# Exploring side-chain replacements in a minibinder against Kyanoviridae DNA endonuclease V

The surface that the binder covered on DNA endonuclease V from Kyanoviridae consisted of helices and neighbouring loops, with hydrophobic side chains lying among polar and acidic ones.

Target sequence: MQLEIIDNFLPEHEFAVLHQLIVDDPSDQFPFALLTHVADAKTDKYEHWNWMGVHPFYRDHEPKSPHFSIVSQMIISRLEENHDLRSLIRVKGNFYPWTETIKEHEFHVDYYYDHRAAIFSLNTCDGYTLFEDGTKVESVENRLYIFDPQQKHCSSTTSNARGRYNININFL

Starting minibinder, 84 residues: MSREDFYGRKLPGDESGESGLQIYYARDEEKDLVVVAANLDGIFNLLYLTNEEYDKLKELYNSAEDDVEAAKKMSKYLKELKNR

Folding the sequences together gives this model.
Amino acid sequence: MQLEIIDNFLPEHEFAVLHQLIVDDPSDQFPFALLTHVADAKTDKYEHWNWMGVHPFYRDHEPKSPHFSIVSQMIISRLEENHDLRSLIRVKGNFYPWTETIKEHEFHVDYYYDHRAAIFSLNTCDGYTLFEDGTKVESVENRLYIFDPQQKHCSSTTSNARGRYNININFL
Amino acid sequence: MSREDFYGRKLPGDESGESGLQIYYARDEEKDLVVVAANLDGIFNLLYLTNEEYDKLKELYNSAEDDVEAAKKMSKYLKELKNR
């Protein structure tokens, strides 16, 4: 499986700003919309952990959030410069809940056409991205990983943090 | 202010419906550089300040009569820096 893991992706001071904005805001002002499904609205099991928070930064060829410019300037620009990002499909913030033991969501693919995906992990915790071949990418703050989103993969909850936060970027 | 006391600062808007100021800072101790994310006119902006500009922003915060006035003064200054 093609997978690239880049630790310390952002300069420390840029990461600190982004982390406070999304994860560690004392005023709890960063909005996530609640979804009662994670992988598939029709087939996800009816379980208390099978939900997530989402923040749409960009979709349908336009920004959807006043916060998109920060992610664009910090993350998208670096993907353009160093990883040949030519066209942006979607940028989505994800929140996965705490559960007493880690729960894995259902396997899925993002889109059924050739494209690339990156996940930028905002906090270190025991949750992960799991690929169908058994590969796990652990949640490590300031980690970006680039992969083929047509490989089946799933998200997980966390058992050692208040939540698991990342940004998912689909691009051409 | 002598350290990272700016993390997660939110200053209120006024009764006229103006947004307050949400502002996040991190100082690069090795450079004359402070990274700022702030909502200006409803959109977050990423700005790179010198230590002198950061000290001015701190002065505006400390010299204001209250947090509403601080938000207005700091936002005005940040907009000036954005457009320089």

On the binder's first strand, Y24 lay against target Q20, L21 and D25. On the second, V35 met target H13, E14 and V17, while F44 and L46 on the third covered the region around target I70.

All structures and binding effects described here were computed from models of the complex, and none was measured. Each round applied its replacements to the best design so far, called the incumbent, and only a variant that ranked higher was carried forward.

## Round 1: G42P

G42P gave a better predicted binder and became the incumbent. This loop position only grazed target P66 before and after, but binder F44 gained packing against P66. Proline restricts the backbone, so it may have steadied the loop leading into the third strand.

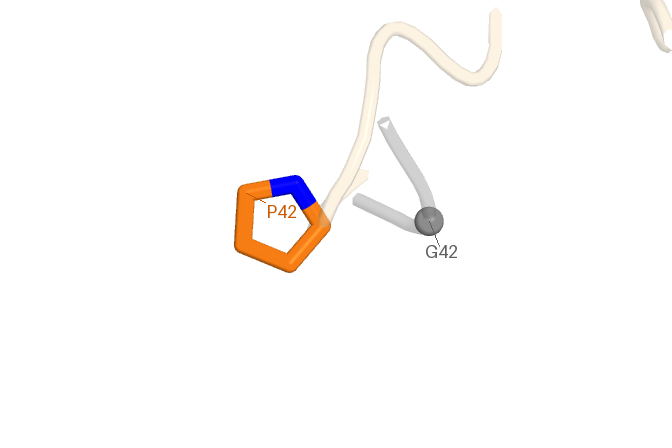
G42P, with no target residue near enough to draw; close-ups show old side chains in gray, new ones in orange and target residues in blue. The close-ups each come from a single predicted structure, whose polar contacts are dashed; a bond that most other predictions lack is treated as absent in the text.

## Round 2: Y24W+Y25F

Y24W+Y25F ranked far lower than the incumbent. Binder Y24 had packed against the target and hydrogen-bonded to its D25, while neighbouring Y25 had only brushed target V17. The variant could not be placed reliably. Tryptophan may have been too bulky, although neither replacement was tested alone.

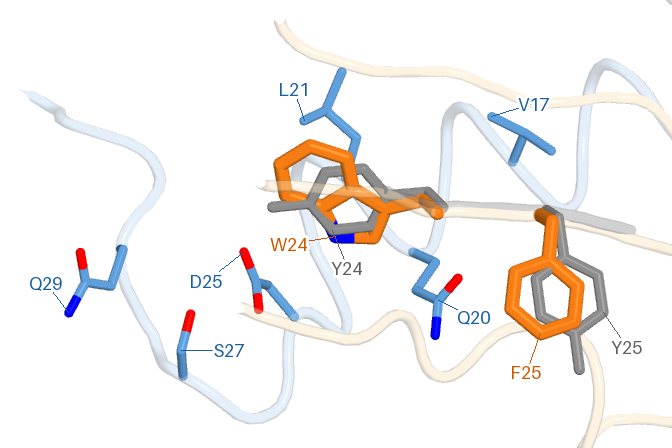
Y24W+Y25F with target V17, Q20, L21 and D25.

## Round 3: Y24H+L46F

Y24H+L46F produced a poorer predicted binder. The pose shifted, and binder H24 met target V17, L21 and I70, giving up Q20 and D25. Binder position 46 kept target M74 but exchanged Q73 for H13, E14 and V17. Despite gains elsewhere, binder A26, R27 and D28 lost their hold on target H13, which may explain the decline.

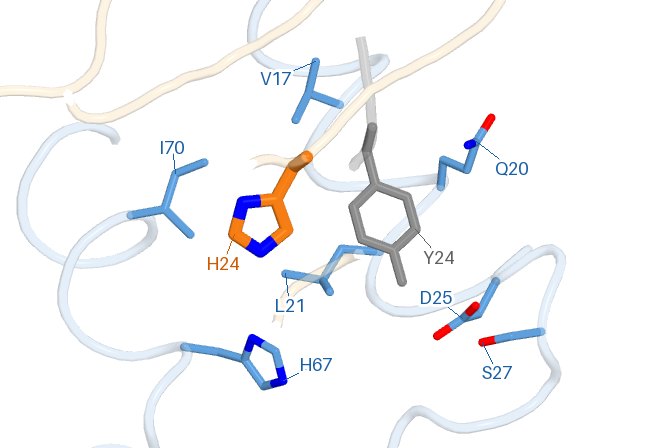
Y24H with target V17, Q20, L21, D25 and I70.

## Round 4: Y7N+Y24F

With Y7N+Y24F, the design ranked higher, and both replacements were kept. In a binder loop, Y7 had packed against and hydrogen-bonded to target Q20, whereas N7 only skimmed Q20 and P26. Binder F24 retained the packing on target Q20, L21 and D25 without tyrosine's hydrogen bond, suggesting that the ring mattered more than the hydroxyl. Binder F44 also lost its packing on target P66, so the contacts did not explain the gain.

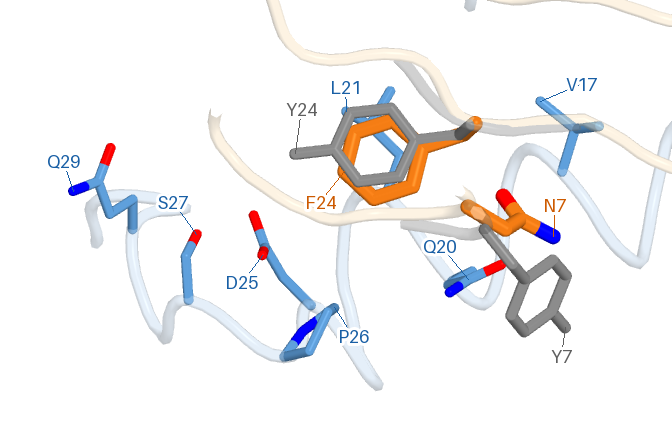
Y7N+Y24F with target Q20, L21, D25 and P26.

## Round 5: K10S+A26S+F44Y

K10S+A26S+F44Y was a better predicted binder and took over as the incumbent. Binder K10 had rested against target Q29; S10 hydrogen-bonded to it and made a backbone hydrogen bond with target S27. On the first strand, S26 added a hydrogen bond to its packing against target H13.

Binder Y44 preserved the packing on target L21, H67 and I70 and the backbone hydrogen bonds with P66 and S69, and also packed against P66. Small hydroxyl side chains plausibly suited the site's polar rim, but no single replacement could be credited.

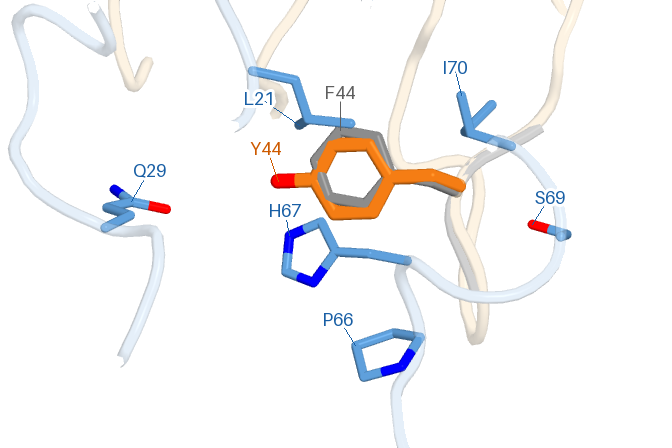
F44Y with target L21, P66, H67, S69 and I70.

## Round 6: R27K+A37L

R27K+A37L ranked much lower. Binder R27 had made only glancing contact with target H13, while A37, on the second strand, had packed against target I70. No dependable pose emerged. Leucine may have overfilled a space suited to a methyl group, though R27K could also have contributed.

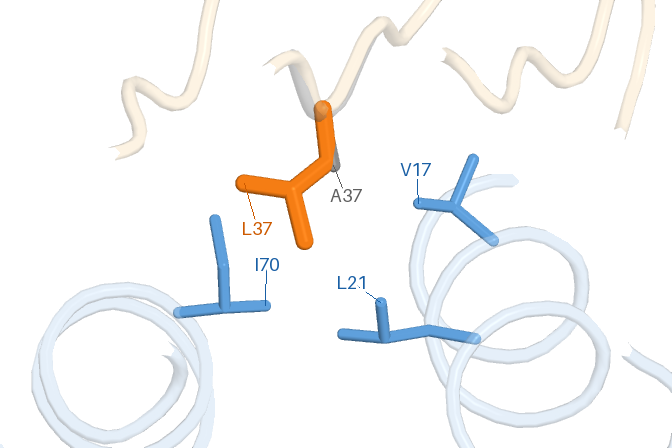
A37L laid onto the earlier design's pose, with target V17, L21 and I70.

## Round 7: L46F

On its own, L46F made a far poorer predicted binder. Leucine had packed against target Q73 and M74, but phenylalanine found no stable contact. The pose shifted, separating binder A37 from target I70 and binder I43 from target P66. Together with round 3, this suggested that a rigid ring fitted here less well than a branched aliphatic chain.

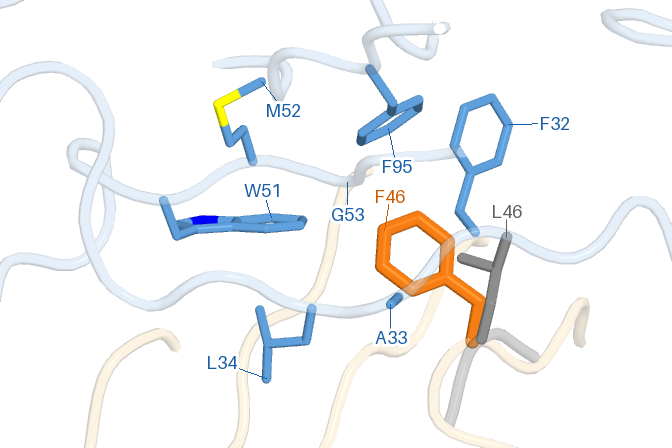
L46F, with the old binder laid onto the new pose near target F32, L34, W51 and F95.

## Round 8: F24R+S26Q+N45W

F24R+S26Q+N45W ranked far below the incumbent. Binder F24 had covered target L21, S26 had bonded to target H13, and N45 had scarcely reached target I70. The variant's placement was uncertain. Putting charged arginine against hydrophobic L21 was one plausible cost, and the added bulk at the other positions another.

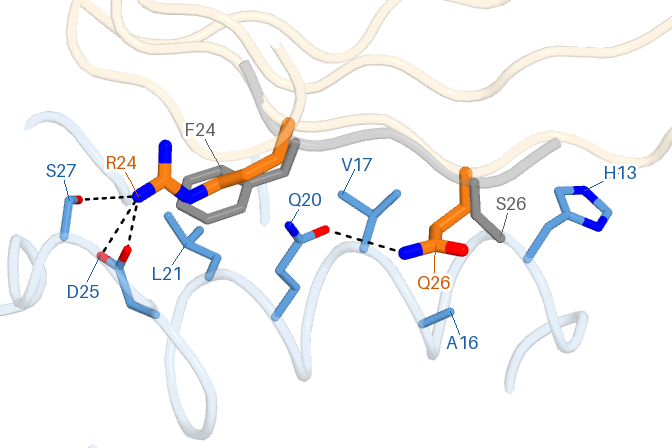
F24R+S26Q with target H13, V17, Q20, L21 and D25.

## Round 9: Q22L

Q22L yielded a much poorer predicted binder. Glutamine on the first strand had hydrogen-bonded to target D25, which leucine's side chain cannot do. The binder adopted a different pose, with L22 against target L34 and T36. The polar contact may therefore have helped to specify the original site.

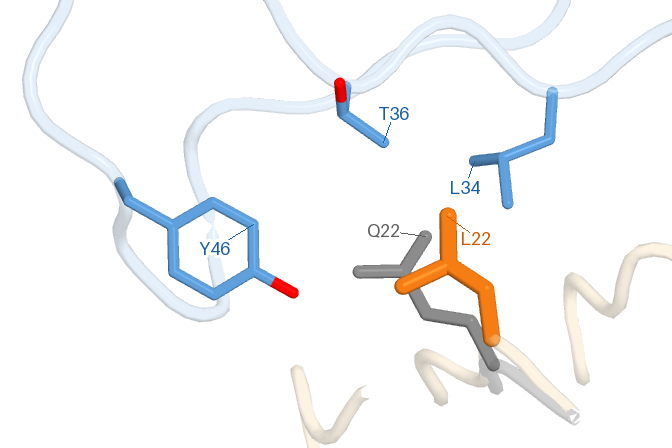
Q22L, with the old binder laid onto the new pose near target L34, T36 and Y46.

## Round 10: S10A+V35A

The S10A+V35A variant ranked far lower. S10A removed the hydroxyl that had bonded to target Q29, and V35A shortened the side chain lying against target H13, E14 and V17. Either loss could have mattered, but there was no trustworthy pose to inspect.

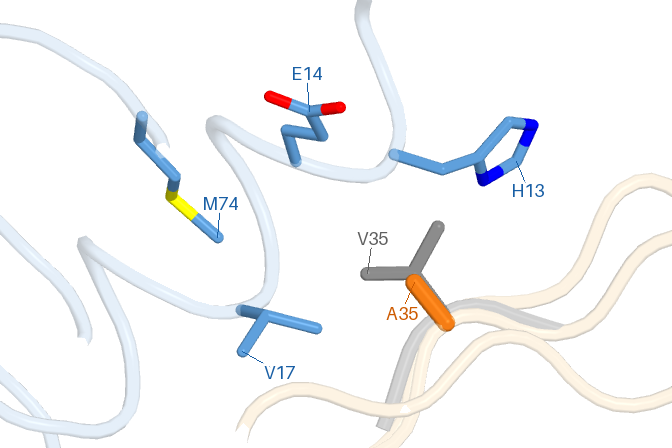
V35A laid onto the earlier design's pose, with target H13, E14, V17 and M74.

## Round 11: Q22N+Y44H+Y48H

Q22N+Y44H+Y48H was a far poorer predicted binder. The shorter N22 lost the bond to target D25, as leucine had. Binder H44 kept its backbone hydrogen bonds but stopped packing on target L21 and P66, and H48 still bonded to target E14 without packing against it. Binder S10 also lost target S27, and A37 lost target I70. The smaller side chains apparently lacked reach, though their effects could not be separated.

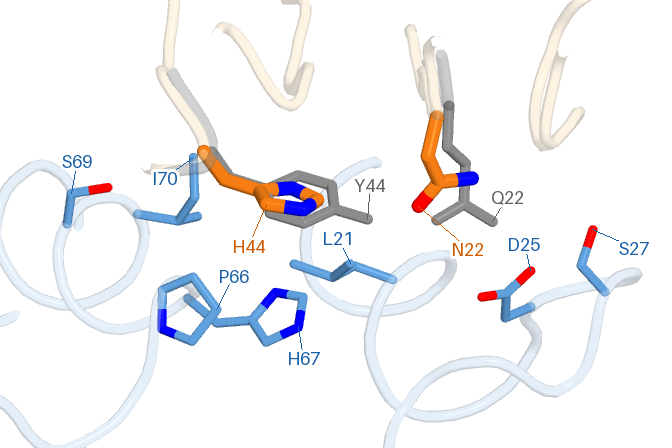
Q22N+Y44H with target L21, D25, P66, H67 and I70.

## Round 12: S10Y+Y48R

After S10Y+Y48R, the design ranked much lower. Binder S10 had bonded to target S27 and Q29, and third-strand Y48 had both packed against and bonded to target E14. Arginine might seem a natural partner for glutamate, but no reliable pose supported a salt bridge. Losing the ring at 48 or crowding the loop at 10 may have been responsible.

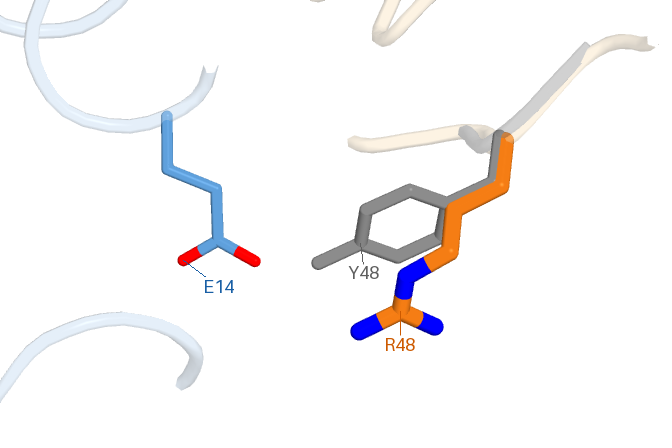
Y48R laid onto the earlier design's pose, with target E14.

## Round 13: F24M+V35T

F24M+V35T resulted in a much poorer predicted binder. Binder M24 kept target Q20 and L21 but lost D25. T35 gained a hydrogen bond to target H13 while losing its packing on E14. Bonds from binder G8 and S10 to target S27, and from binder Q22 to target D25, also disappeared. New contact around H13 seemingly could not offset a looser hold on the target loop.

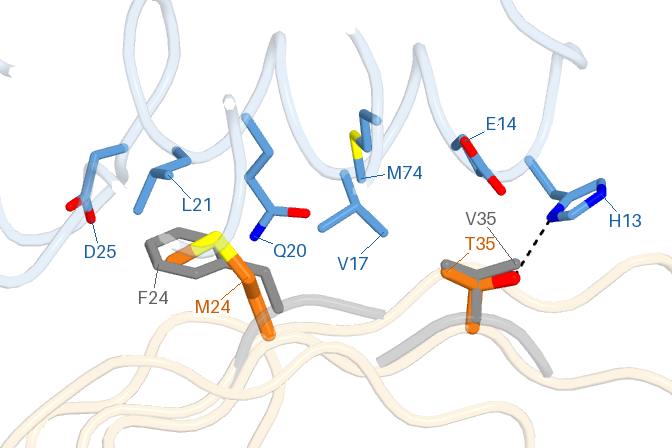
F24M+V35T with target H13, E14, V17, Q20, L21 and D25.

## Round 14: R9Y+D28N

R9Y+D28N ranked far lower than the incumbent. Binder loop residue R9 had only lightly touched target P26 and S27, and first-strand D28 had leaned on target H13. The variant had no convincing pose, and these modest contacts did not account for so large a drop.

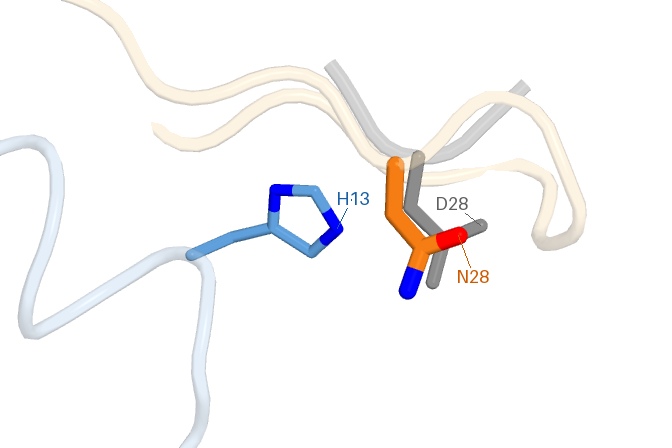
D28N laid onto the earlier design's pose, with target H13.

## Round 15: D28E+Y44I

D28E+Y44I gave a far poorer predicted binder. In a different pose, binder position 28 left target H13 for W98, A161 and the backbone of R162, while I44 merely grazed target F32. Removing the ring that had spanned target L21, P66, H67 and I70 was a plausible cause, although it was not isolated.

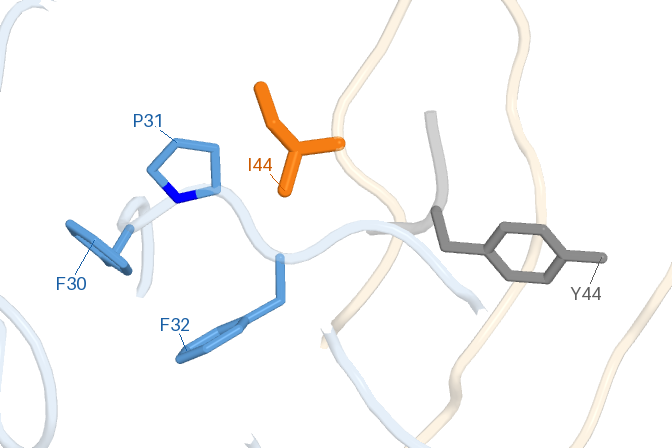
Y44I, with the old binder laid onto the new pose near target F30, P31 and F32.

## Round 16: I43E

With I43E, the design ranked much lower. Isoleucine in the binder loop had packed against target P66. The binder relocated, and E43 bonded to target H48 and the backbone of E100, packed against W98 and T99, and sat near E100's like charge. A carboxylate probably suited the nonpolar ring of P66 poorly.

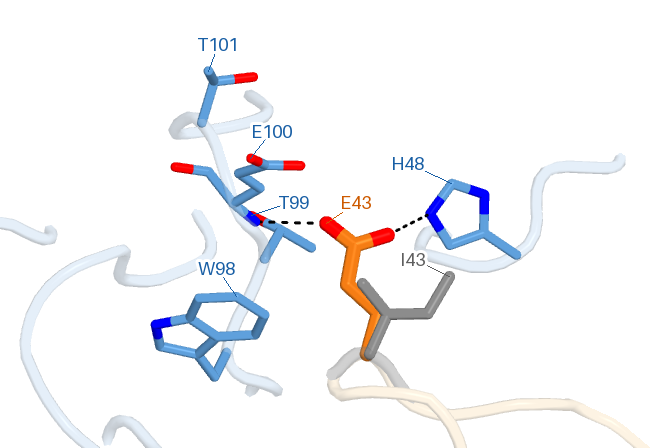
I43E, with the old binder laid onto the new pose near target H48, W98, T99 and E100.

## The final design: Y7N+K10S+Y24F+A26S+G42P+F44Y

The best design combined the replacements from rounds 1, 4 and 5. It was a far better predicted binder than the start, with a confidently modelled interface.

Final sequence: MSREDFNGRSLPGDESGESGLQIFYSRDEEKDLVVVAANLDPIYNLLYLTNEEYDKLKELYNSAEDDVEAAKKMSKYLKELKNR

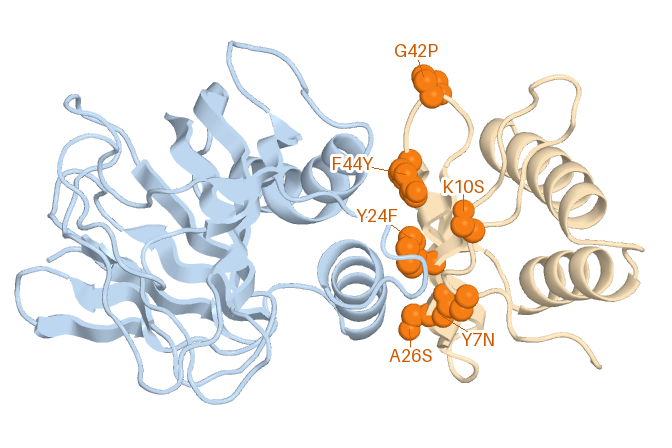
The whole final complex, with the target pale blue, the binder pale orange and side chains that differ from the start as orange spheres.

## What the target wanted from a binder

The predictions favored a hydrophobic centre: binder F24 against target L21, and binder Y44 across target L21, P66, H67 and I70, supported by backbone hydrogen bonds. Aliphatic side chains completed it, with binder V35 on target V17, a small A37 on I70, I43 on P66 and L46 on M74. Proline was preferred to glycine at binder position 42.

At the rim, they favored polar groups of suitable reach. In the final model, binder N7 bonded to target Q20, S10 to S27 and Q29, Q22 to D25, S26 to H13, and Y48 to E14.

The clearest things to avoid, each tested alone, were leucine at binder position 22, glutamate at 43 and phenylalanine at 46. Evidence from combined replacements also argued, less directly, against giving up the six-membered rings at 24 and 44, enlarging A37, or making V35 smaller or polar.